The target is a Fis family transcriptional regulator.

Target sequence: MDVAILTAFLTPFLPFLTKLGEKAAESAAGKLGTDAWEKAKALWTKLHPKLEEKEAAKEAVDDVVKNPEDADLQTVLRMQLKKLLEKDENAALAKELAQIMNENAPDGTSGTQIIQTVLENSGVVAGQITGGTVIGSIQMKDKGSAS

Starting nanobody: QVQLVESGGGLVQAGDSLRLSCAASGRISEDYLFAWFRQAPGKEREFVAAISWSGDSTYYADSVRGRFTISKDNAKNTVNLRMNSLKSEDTAIYYCAAINLYAFLSGRLGENSAYWGQGTQVTVSS

Modelled complex:
């Protein structure tokens, strides 16, 4: 299982998952898709109890919630998730998370496509959605390479 | 220091297949996504395909899904793009990239957030 992909997928949902506002959660599902929101909730239900057991992991989540555009904080969260999921005692949890990540939606949309849509179109983490995908904006900022 | 070198570009006929390769050197962490981008004359560089560091997750632009396959070759330490059923619209310079997954999502790419190859030309004649 790619823990970095899990981290990146969850990040746009964390502000909604860590708060109890149903209307904010409905807005997130509307922006990122109901299938993606249901997958994020399923992942979080399994992860949250384990993250609460360690102060460093709790802080990593809070930091990403407060600064969702900070890639260094996402790296820290990924490192905490990796440490947790590499423990032998959490092998069953890691397997469950991999199954949830790969699970198709009831409407038949593939789990991989659900994840890709979030990675491309994250409204919470991404800068402006104006003028294309997050991928499309990369080349305007990387002037030291190919062009 | 990370370096990416593309190969396999060329001139082909519509309907042909072509395989691009990207040789990576240096240390790249699991927080990076390997990707192919392309740029046609007068157009912005666009996403083509991506593969995760482990190789377990693959992603495609809609325009190439079902025709192109991205893969990793661990024996050769390369990331490959097999392009089938090529169309004139696929004509472009193809760039290999290693992109920090989290900087990519944030839209905050700098020189330390992405590594780019020099590009390889693919031309599809009708």
């Amino acid at each position: 299982m790619d823990v970095a992909i899990l981290t990146a997928f969850l990040t746009p949902f964390l502000p909604f998952l860590t708060k109890l506002g149903e209307k904010a959660a409905e807005s997130a599902a509307g922006k990122l898709g109901t299938d993606a929101w249901e997958k994020a909730k399923a992942l979080w239900t399994k992860l949250h109890p384990k993250l609460e057991e360690k102060e460093a992991a709790k802080e990593a989540v809070d930091d990403v919630v407060k600064n969702p555009e900070d890639a260094d904080l996402q790296t820290v969260l990924r490192m905490q998730l990796k440490k947790l999921l590499e423990k032998d005692e959490n092998a069953a949890l890691a397997k469950e998370l991999a199954q949830i990540m790969n699970e198709n939606a009831p409407d038949g949309t593939s789990g991989t496509q659900i994840i890709q849509t979030v990675l491309e179109n994250s409204g919470v983490v991404a800068g402006q959605i104006t003028g294309g995908t997050v991928i499309g904006s990369i080349q305007m900022k990387d002037k030291g390479s190919a062009s | 220091q990370v370096q990416l070198v593309e190969s396999g570009g060329g001139l082909v006929q519509a309907g042909d297949s072509l395989r691009l390769s990207c040789a990576a050197s240096g240390r790249i962490s699991e927080d990076y996504l390997f990707a192919w981008f392309r740029q046609a004359p007068g157009k912005e560089r666009e996403f083509v395909a991506a593969i995760s560091w482990s190789g377990d997750s693959t992603y495609y632009a809609d325009s190439v899904r079902g025709r192109f396959t991205i893969s990793k070759d661990n024996a050769k330490n390369t990331v490959n793009l097999r392009m089938n059923s090529l169309k004139s619209e696929d004509t472009a310079i193809y760039y290999c990239a290693a992109i920090n997954l989290y900087a990519f999502l944030s839209g905050r790419l700098g020189e330390n957030s992405a590594y780019w190859g020099q590009g390889t030309q693919v031309t599809v004649s009708s």

All structures and binding outcomes here, however plausible, are computed predictions rather than measurements.

## D31N + S54T + A103V

Q: Binder D31 touches target T75 and salt-bridges R78, binder S54 hydrogen-bonds target D2, and binder A103 grazes target A71. Would D31N + S54T + A103V bind better or worse than the start?

A: Far worse, by prediction. The pose shifts, and only T54 of the three holds a steady contact. The lost salt bridge may contribute. The start remains the current lead.

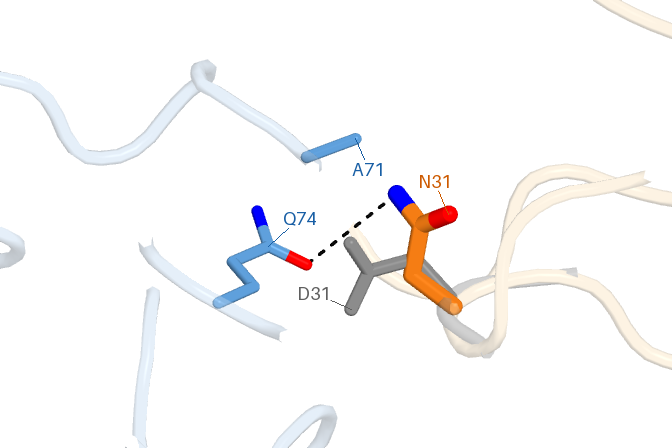
D31N near target A71 and Q74, overlaid on the new pose, with the old side chain gray, the new orange and the target blue. Here and below, any dashes link polar atoms that lie close in one sampled model; the description keeps to bonds found in a majority of the models.

## L101F + L105R

Q: In CDR3, L101 rests against target A4, I5 and A8, while binder L105 skims target A8. How is binding affected by L101F + L105R?

A: Very negatively, in the model. No reliable pose emerges, perhaps because this nonpolar patch resists extra bulk or charge.

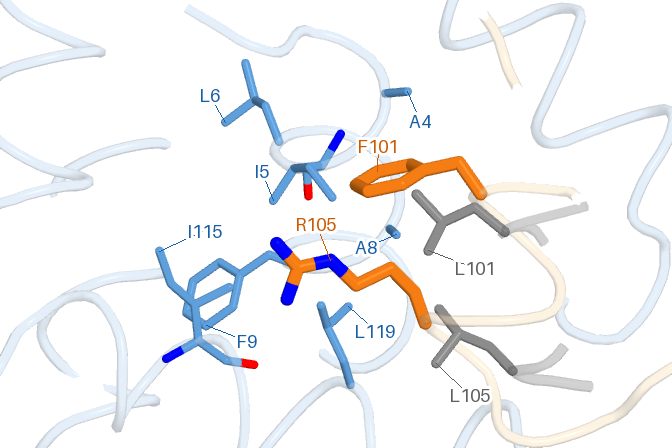
L101F + L105R on the earlier pose, near target A4, I5 and A8.

## I99V + Y102L

Q: Binder I99 lacks steady contacts, while Y102 nestles against target helix residues A4, T7, A8, A71, Q74 and T75. Does binding get worse or better with I99V + Y102L?

A: Much worse, the prediction says. Placement becomes uncertain, possibly because leucine cannot cover the ring's broad footprint.

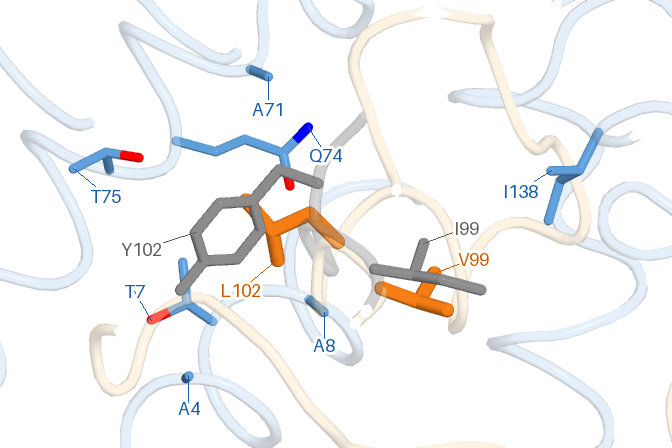
I99V + Y102L on the earlier pose, near target A8, Q74 and I138.

## S52Y + L101F + F104M

Q: Binder S52 hydrogen-bonds target D2, binder L101 meets the target's first helix, and binder F104 brushes target L119 and I135. Does S52Y + L101F + F104M tighten or loosen the modelled complex?

A: It loosens it greatly, leaving no convincing pose. The two new rings may crowd the interface.

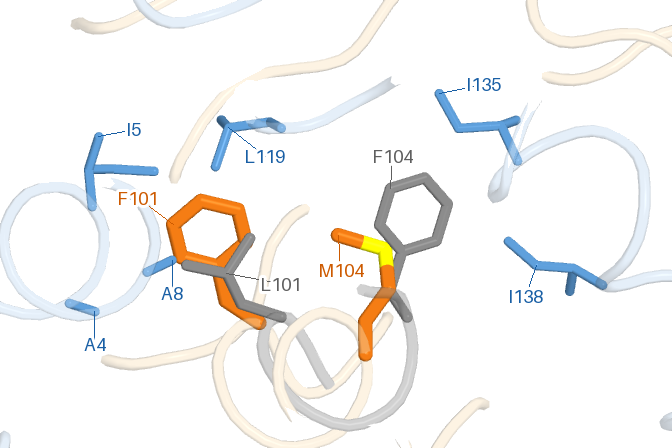
L101F + F104M on the earlier pose, near target I5, L119 and I135.

## S54A + S106G

Q: Binder S54 and S106 contact target D2 and E69, respectively. How should S54A + S106G rank against the current lead?

A: Below it in predicted binding. The pose shifts, A54 has no steady partner, and G106 only grazes target P12. Losing the serines' contacts is a plausible cause.

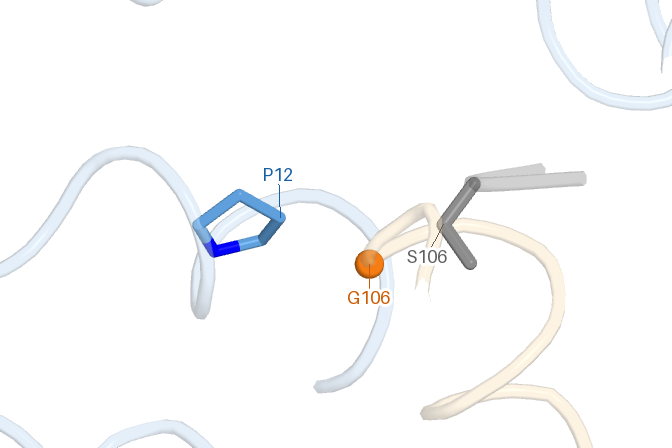
S106G beside target P12, overlaid on the new pose.

## S52T + T58V

Q: In CDR2, T58 has no steady partner and S52 bonds to target D2. Would S52T + T58V make a stronger or weaker binder?

A: Much weaker, as modelled, with no dependable pose. Threonine keeps a hydroxyl, but its branching may fit poorly, or valine may disturb the loop.

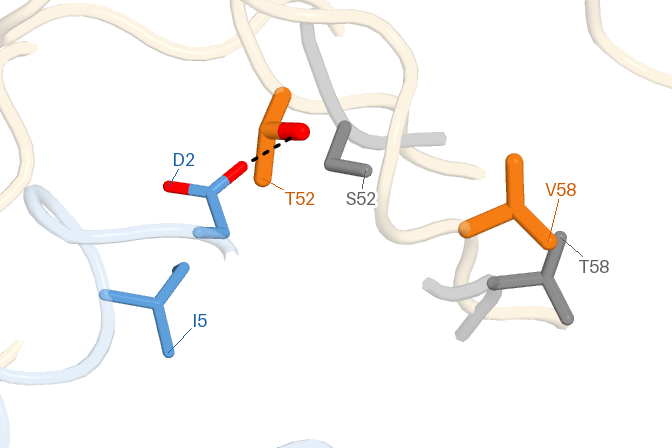
S52T + T58V near target D2 and I5.

## S52H + Y102L

Q: Binder S52 bonds to target D2, and binder Y102 spans two target helices. Would S52H + Y102L bind better or worse than the current lead?

A: Far worse, computationally. The binding geometry is uncertain, and either the lost hydroxyl at 52 or the lost ring at 102 could be responsible.

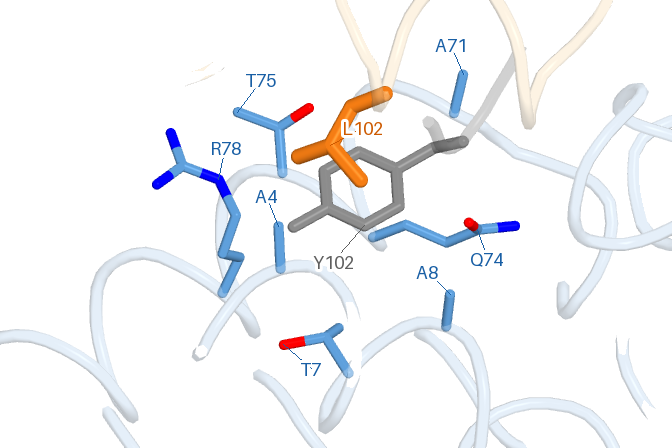
Y102L among target T7, A8, Q74 and T75.

## S54R

Q: Binder S54 hydrogen-bonds target D2. How is binding affected by S54R?

A: Predicted binding falls sharply, and no clear pose forms. Although arginine complements aspartate's charge, this spot seems to favor serine's compact hydroxyl.

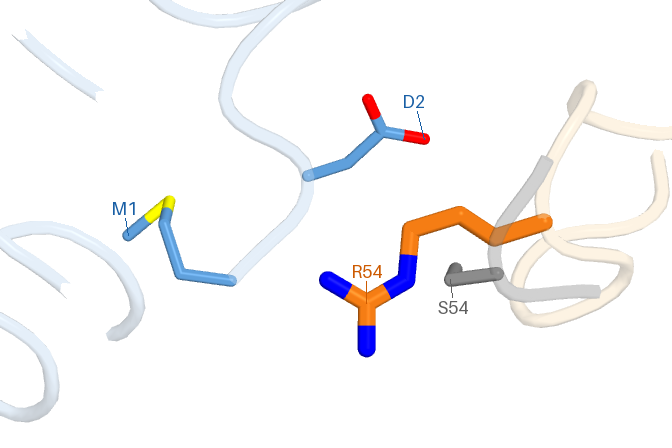
S54R beside target M1 and D2.

## S57A + I99V + L109F

Q: Binder I99 and L109 lack steady contacts, and S57 just reaches target D2. Does binding get worse or better with S57A + I99V + L109F?

A: Much worse in the model, with no trustworthy pose. The old contacts don't explain why.

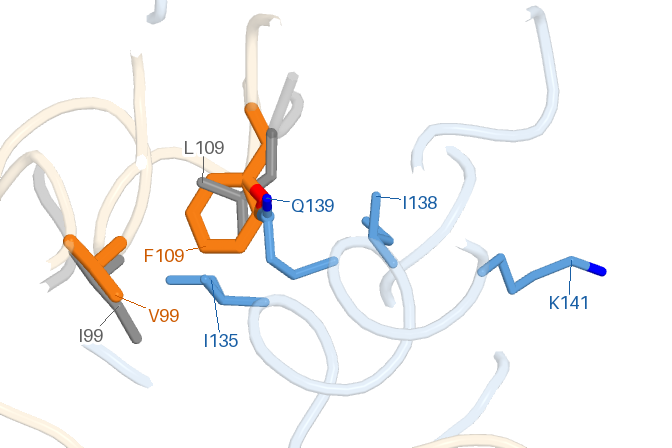
I99V + L109F near target I135, I138 and K141.

## L33R + S54G + I99M

Q: Binder L33 and I99 have no steady partners, while S54 bonds to target D2. Does L33R + S54G + I99M tighten or loosen the computed complex?

A: It loosens it severely, leaving placement unresolved. Glycine removes a bonding hydroxyl, though the new CDR1 charge could also hurt.

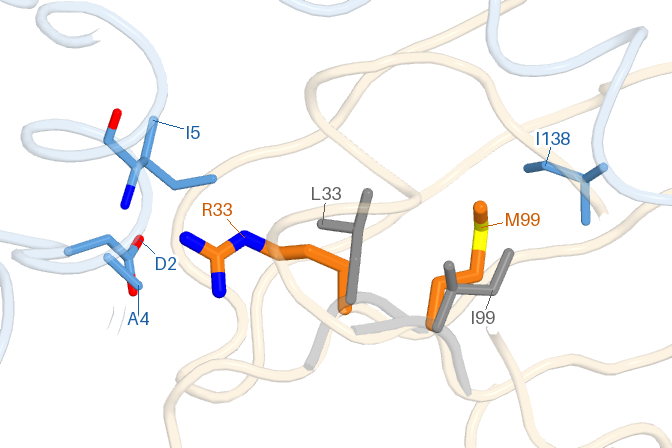
L33R + I99M on the earlier pose, near target D2, I5 and I138.

## D56P + Y102R

Q: Binder D56 sits near the like-charged target D2, and binder Y102 lies across the target helices. Where should D56P + Y102R rank?

A: Far below the current lead in predicted binding, without a reliable pose. Any relief from repulsion is probably outweighed by proline's rigidity or the missing ring.

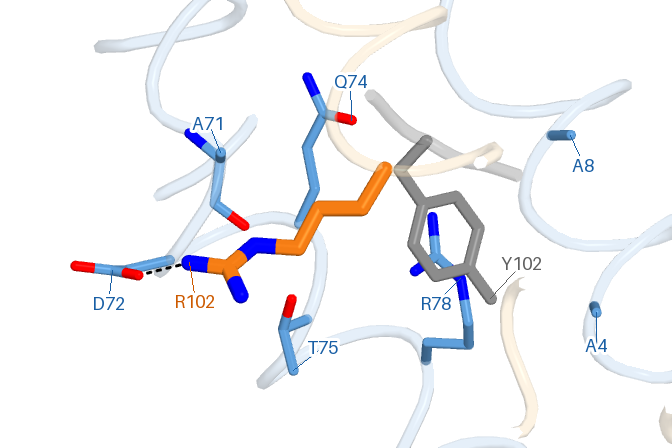
Y102R among target A8, Q74, T75 and R78.

## S54L + S57D

Q: Target D2 hydrogen-bonds binder S54 and lightly touches binder S57. Would S54L + S57D make a stronger or weaker binder?

A: Far weaker, by prediction, and the pose is uncertain. Leucine lacks the hydroxyl, and another aspartate may repel target D2.

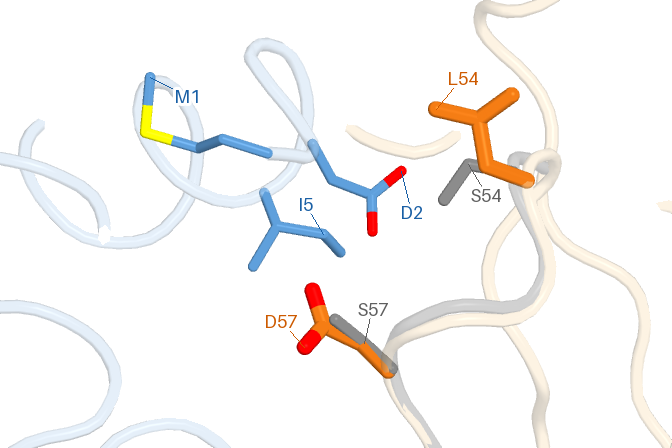
S54L + S57D on the earlier pose, near target M1, D2 and I5.

## L105Q

Q: Binder L105 only skims target A8. Would L105Q bind better or worse than the current lead, still the starting design?

A: Better, as modelled, and it becomes the current lead. Q105 hydrogen-bonds target S122 and the backbone of target A8. As the pose shifts, binder F104 reaches target G123, and binder S106 bonds to the backbone of target E69. Glutamine's amide likely satisfies polar groups that leucine cannot.

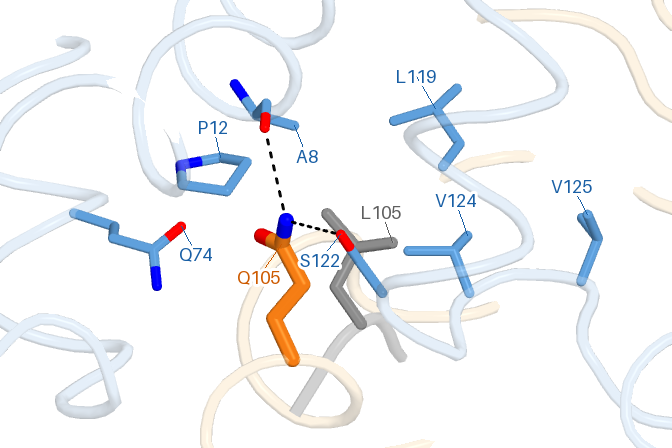
L105Q among target A8, Q74, S122 and V124.

## E30A + S57R

Q: Binder E30 salt-bridges target R78 and K82, and binder S57 now hydrogen-bonds target D2. How is binding affected by E30A + S57R?

A: Very negatively, the model suggests. No convincing pose remains. Removing the salt bridges is a likely cost, though arginine's bulk may contribute.

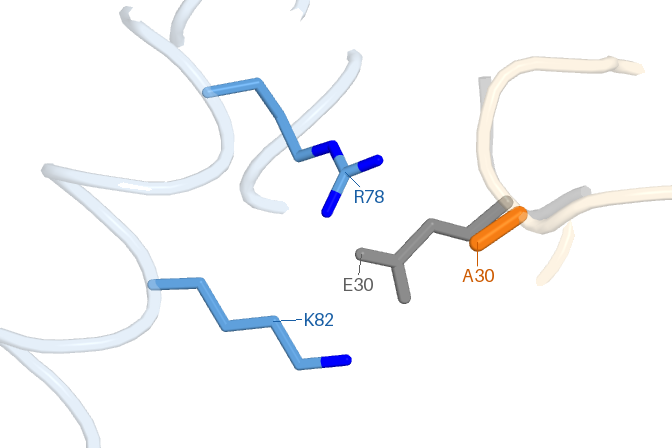
E30A on the earlier pose, facing target R78 and K82.

## Y102Q

Q: Binder Y102 presses against target T7, A8, A71, Q74 and T75. Does binding get worse or better with Y102Q?

A: Far worse, by prediction. In a shifted pose, Q102 bonds to the backbone of target A4 and touches T7, Q74, T75 and R78, but loses A8 and A71. Those target alanines probably suit a flat, nonpolar ring better than an amide.

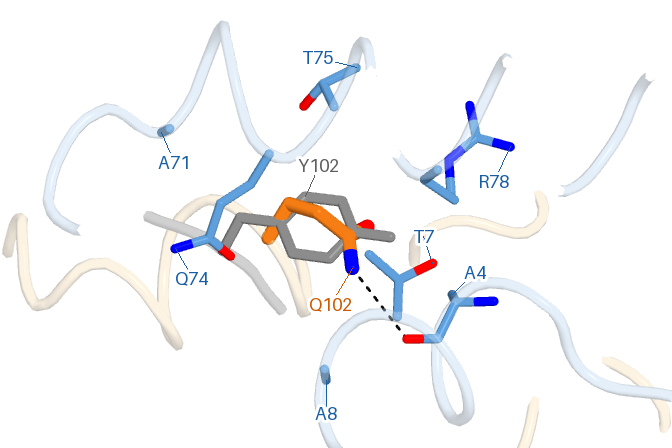
Y102Q among target A4, A8, A71 and R78.

## R108Q + E111S

Q: In CDR3, E111 lacks steady contacts and R108 salt-bridges target D70. Does R108Q + E111S tighten or loosen the modelled complex?

A: It tightens it, and both replacements join L105Q in the current lead. Q108 rests on target A71 and bonds to its backbone, while S111 has no steady partner. The pose shifts, and binder Q105 gains target Q74 and V124. This fit may outweigh the salt bridge, though neither replacement is tested alone.

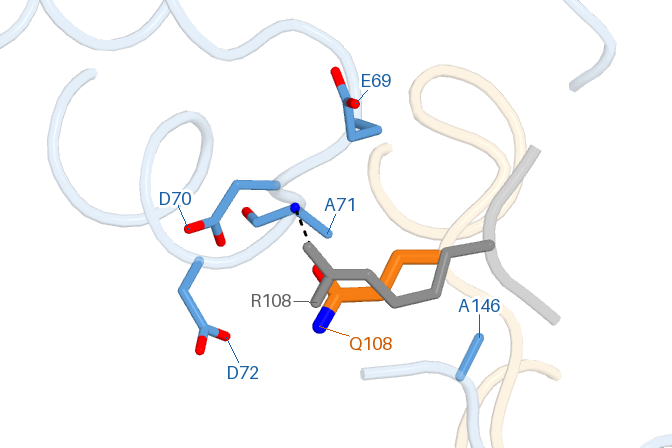
R108Q near target E69, D70 and A71.

## S54A + Y102L

Q: Binder S54 bonds to target D2, and binder Y102 now supplements its packing with a bond to target A4's backbone. How should S54A + Y102L rank against the current lead?

A: Far below it in expected binding. The pose is unresolved, plausibly because a hydrogen-bonding serine and the ring disappear together.

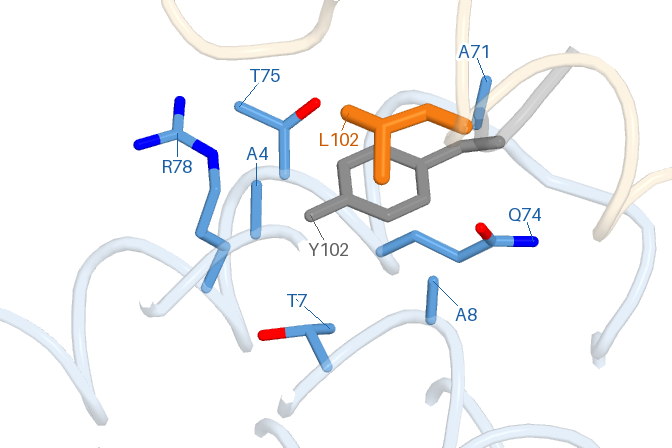
Y102L among target A4, A8, Q74 and R78.

## L101I + Y102F + S111H

Q: Binder L101 touches target A4, I5, A8 and V124. Binder S111 has no steady contact, and Y102 spans the helices while bonding to target A4. Would L101I + Y102F + S111H make a stronger or weaker binder?

A: Stronger, as predicted, and all three are kept. I101 retains only target V124, H111 grazes target K141, and F102 preserves the ring's packing. Tyrosine's hydroxyl therefore looks dispensable, but no single replacement can claim the gain.

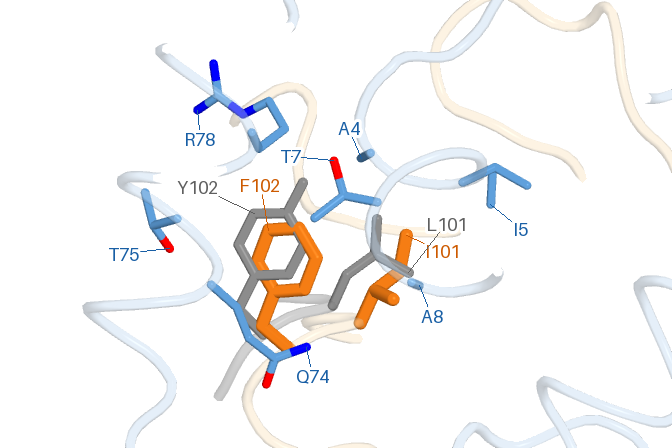
L101I + Y102F near target A4, I5, A8 and Q74.

## What this target wants

The best design carries L101I + Y102F + L105Q + R108Q + E111H. It has a confidently modelled interface and is predicted to bind far better than the start.

Final sequence: QVQLVESGGGLVQAGDSLRLSCAASGRISEDYLFAWFRQAPGKEREFVAAISWSGDSTYYADSVRGRFTISKDNAKNTVNLRMNSLKSEDTAIYYCAAINIFAFQSGQLGHNSAYWGQGTQVTVSS

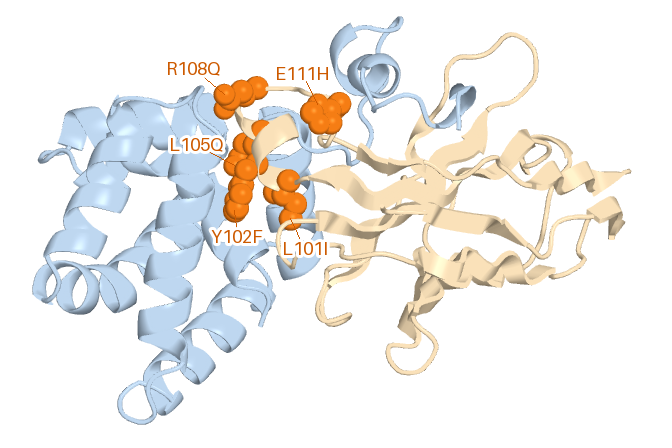
The final complex, with the target pale blue, the binder pale orange and changed side chains as orange spheres.

In CDR3, the predictions favor an aromatic ring at 102 against the target helices, glutamine at 105 bonding to target A8, Q74 and S122, and probably glutamine at 108 beside target A71. They also favor keeping acidic binder residues 30 and 31 opposite the target's R78/K82 patch, and serines at 52 and 54 beside target D2. Binder Y59, never varied, adds packing along target T112 to L119.

The changes to avoid are a nonaromatic residue at 102 and arginine at 54. Other replacements of serines 52 and 54, neutralizing 30 or 31, and phenylalanine at 101 also fare poorly in the predictions, though that evidence comes only from combined replacements.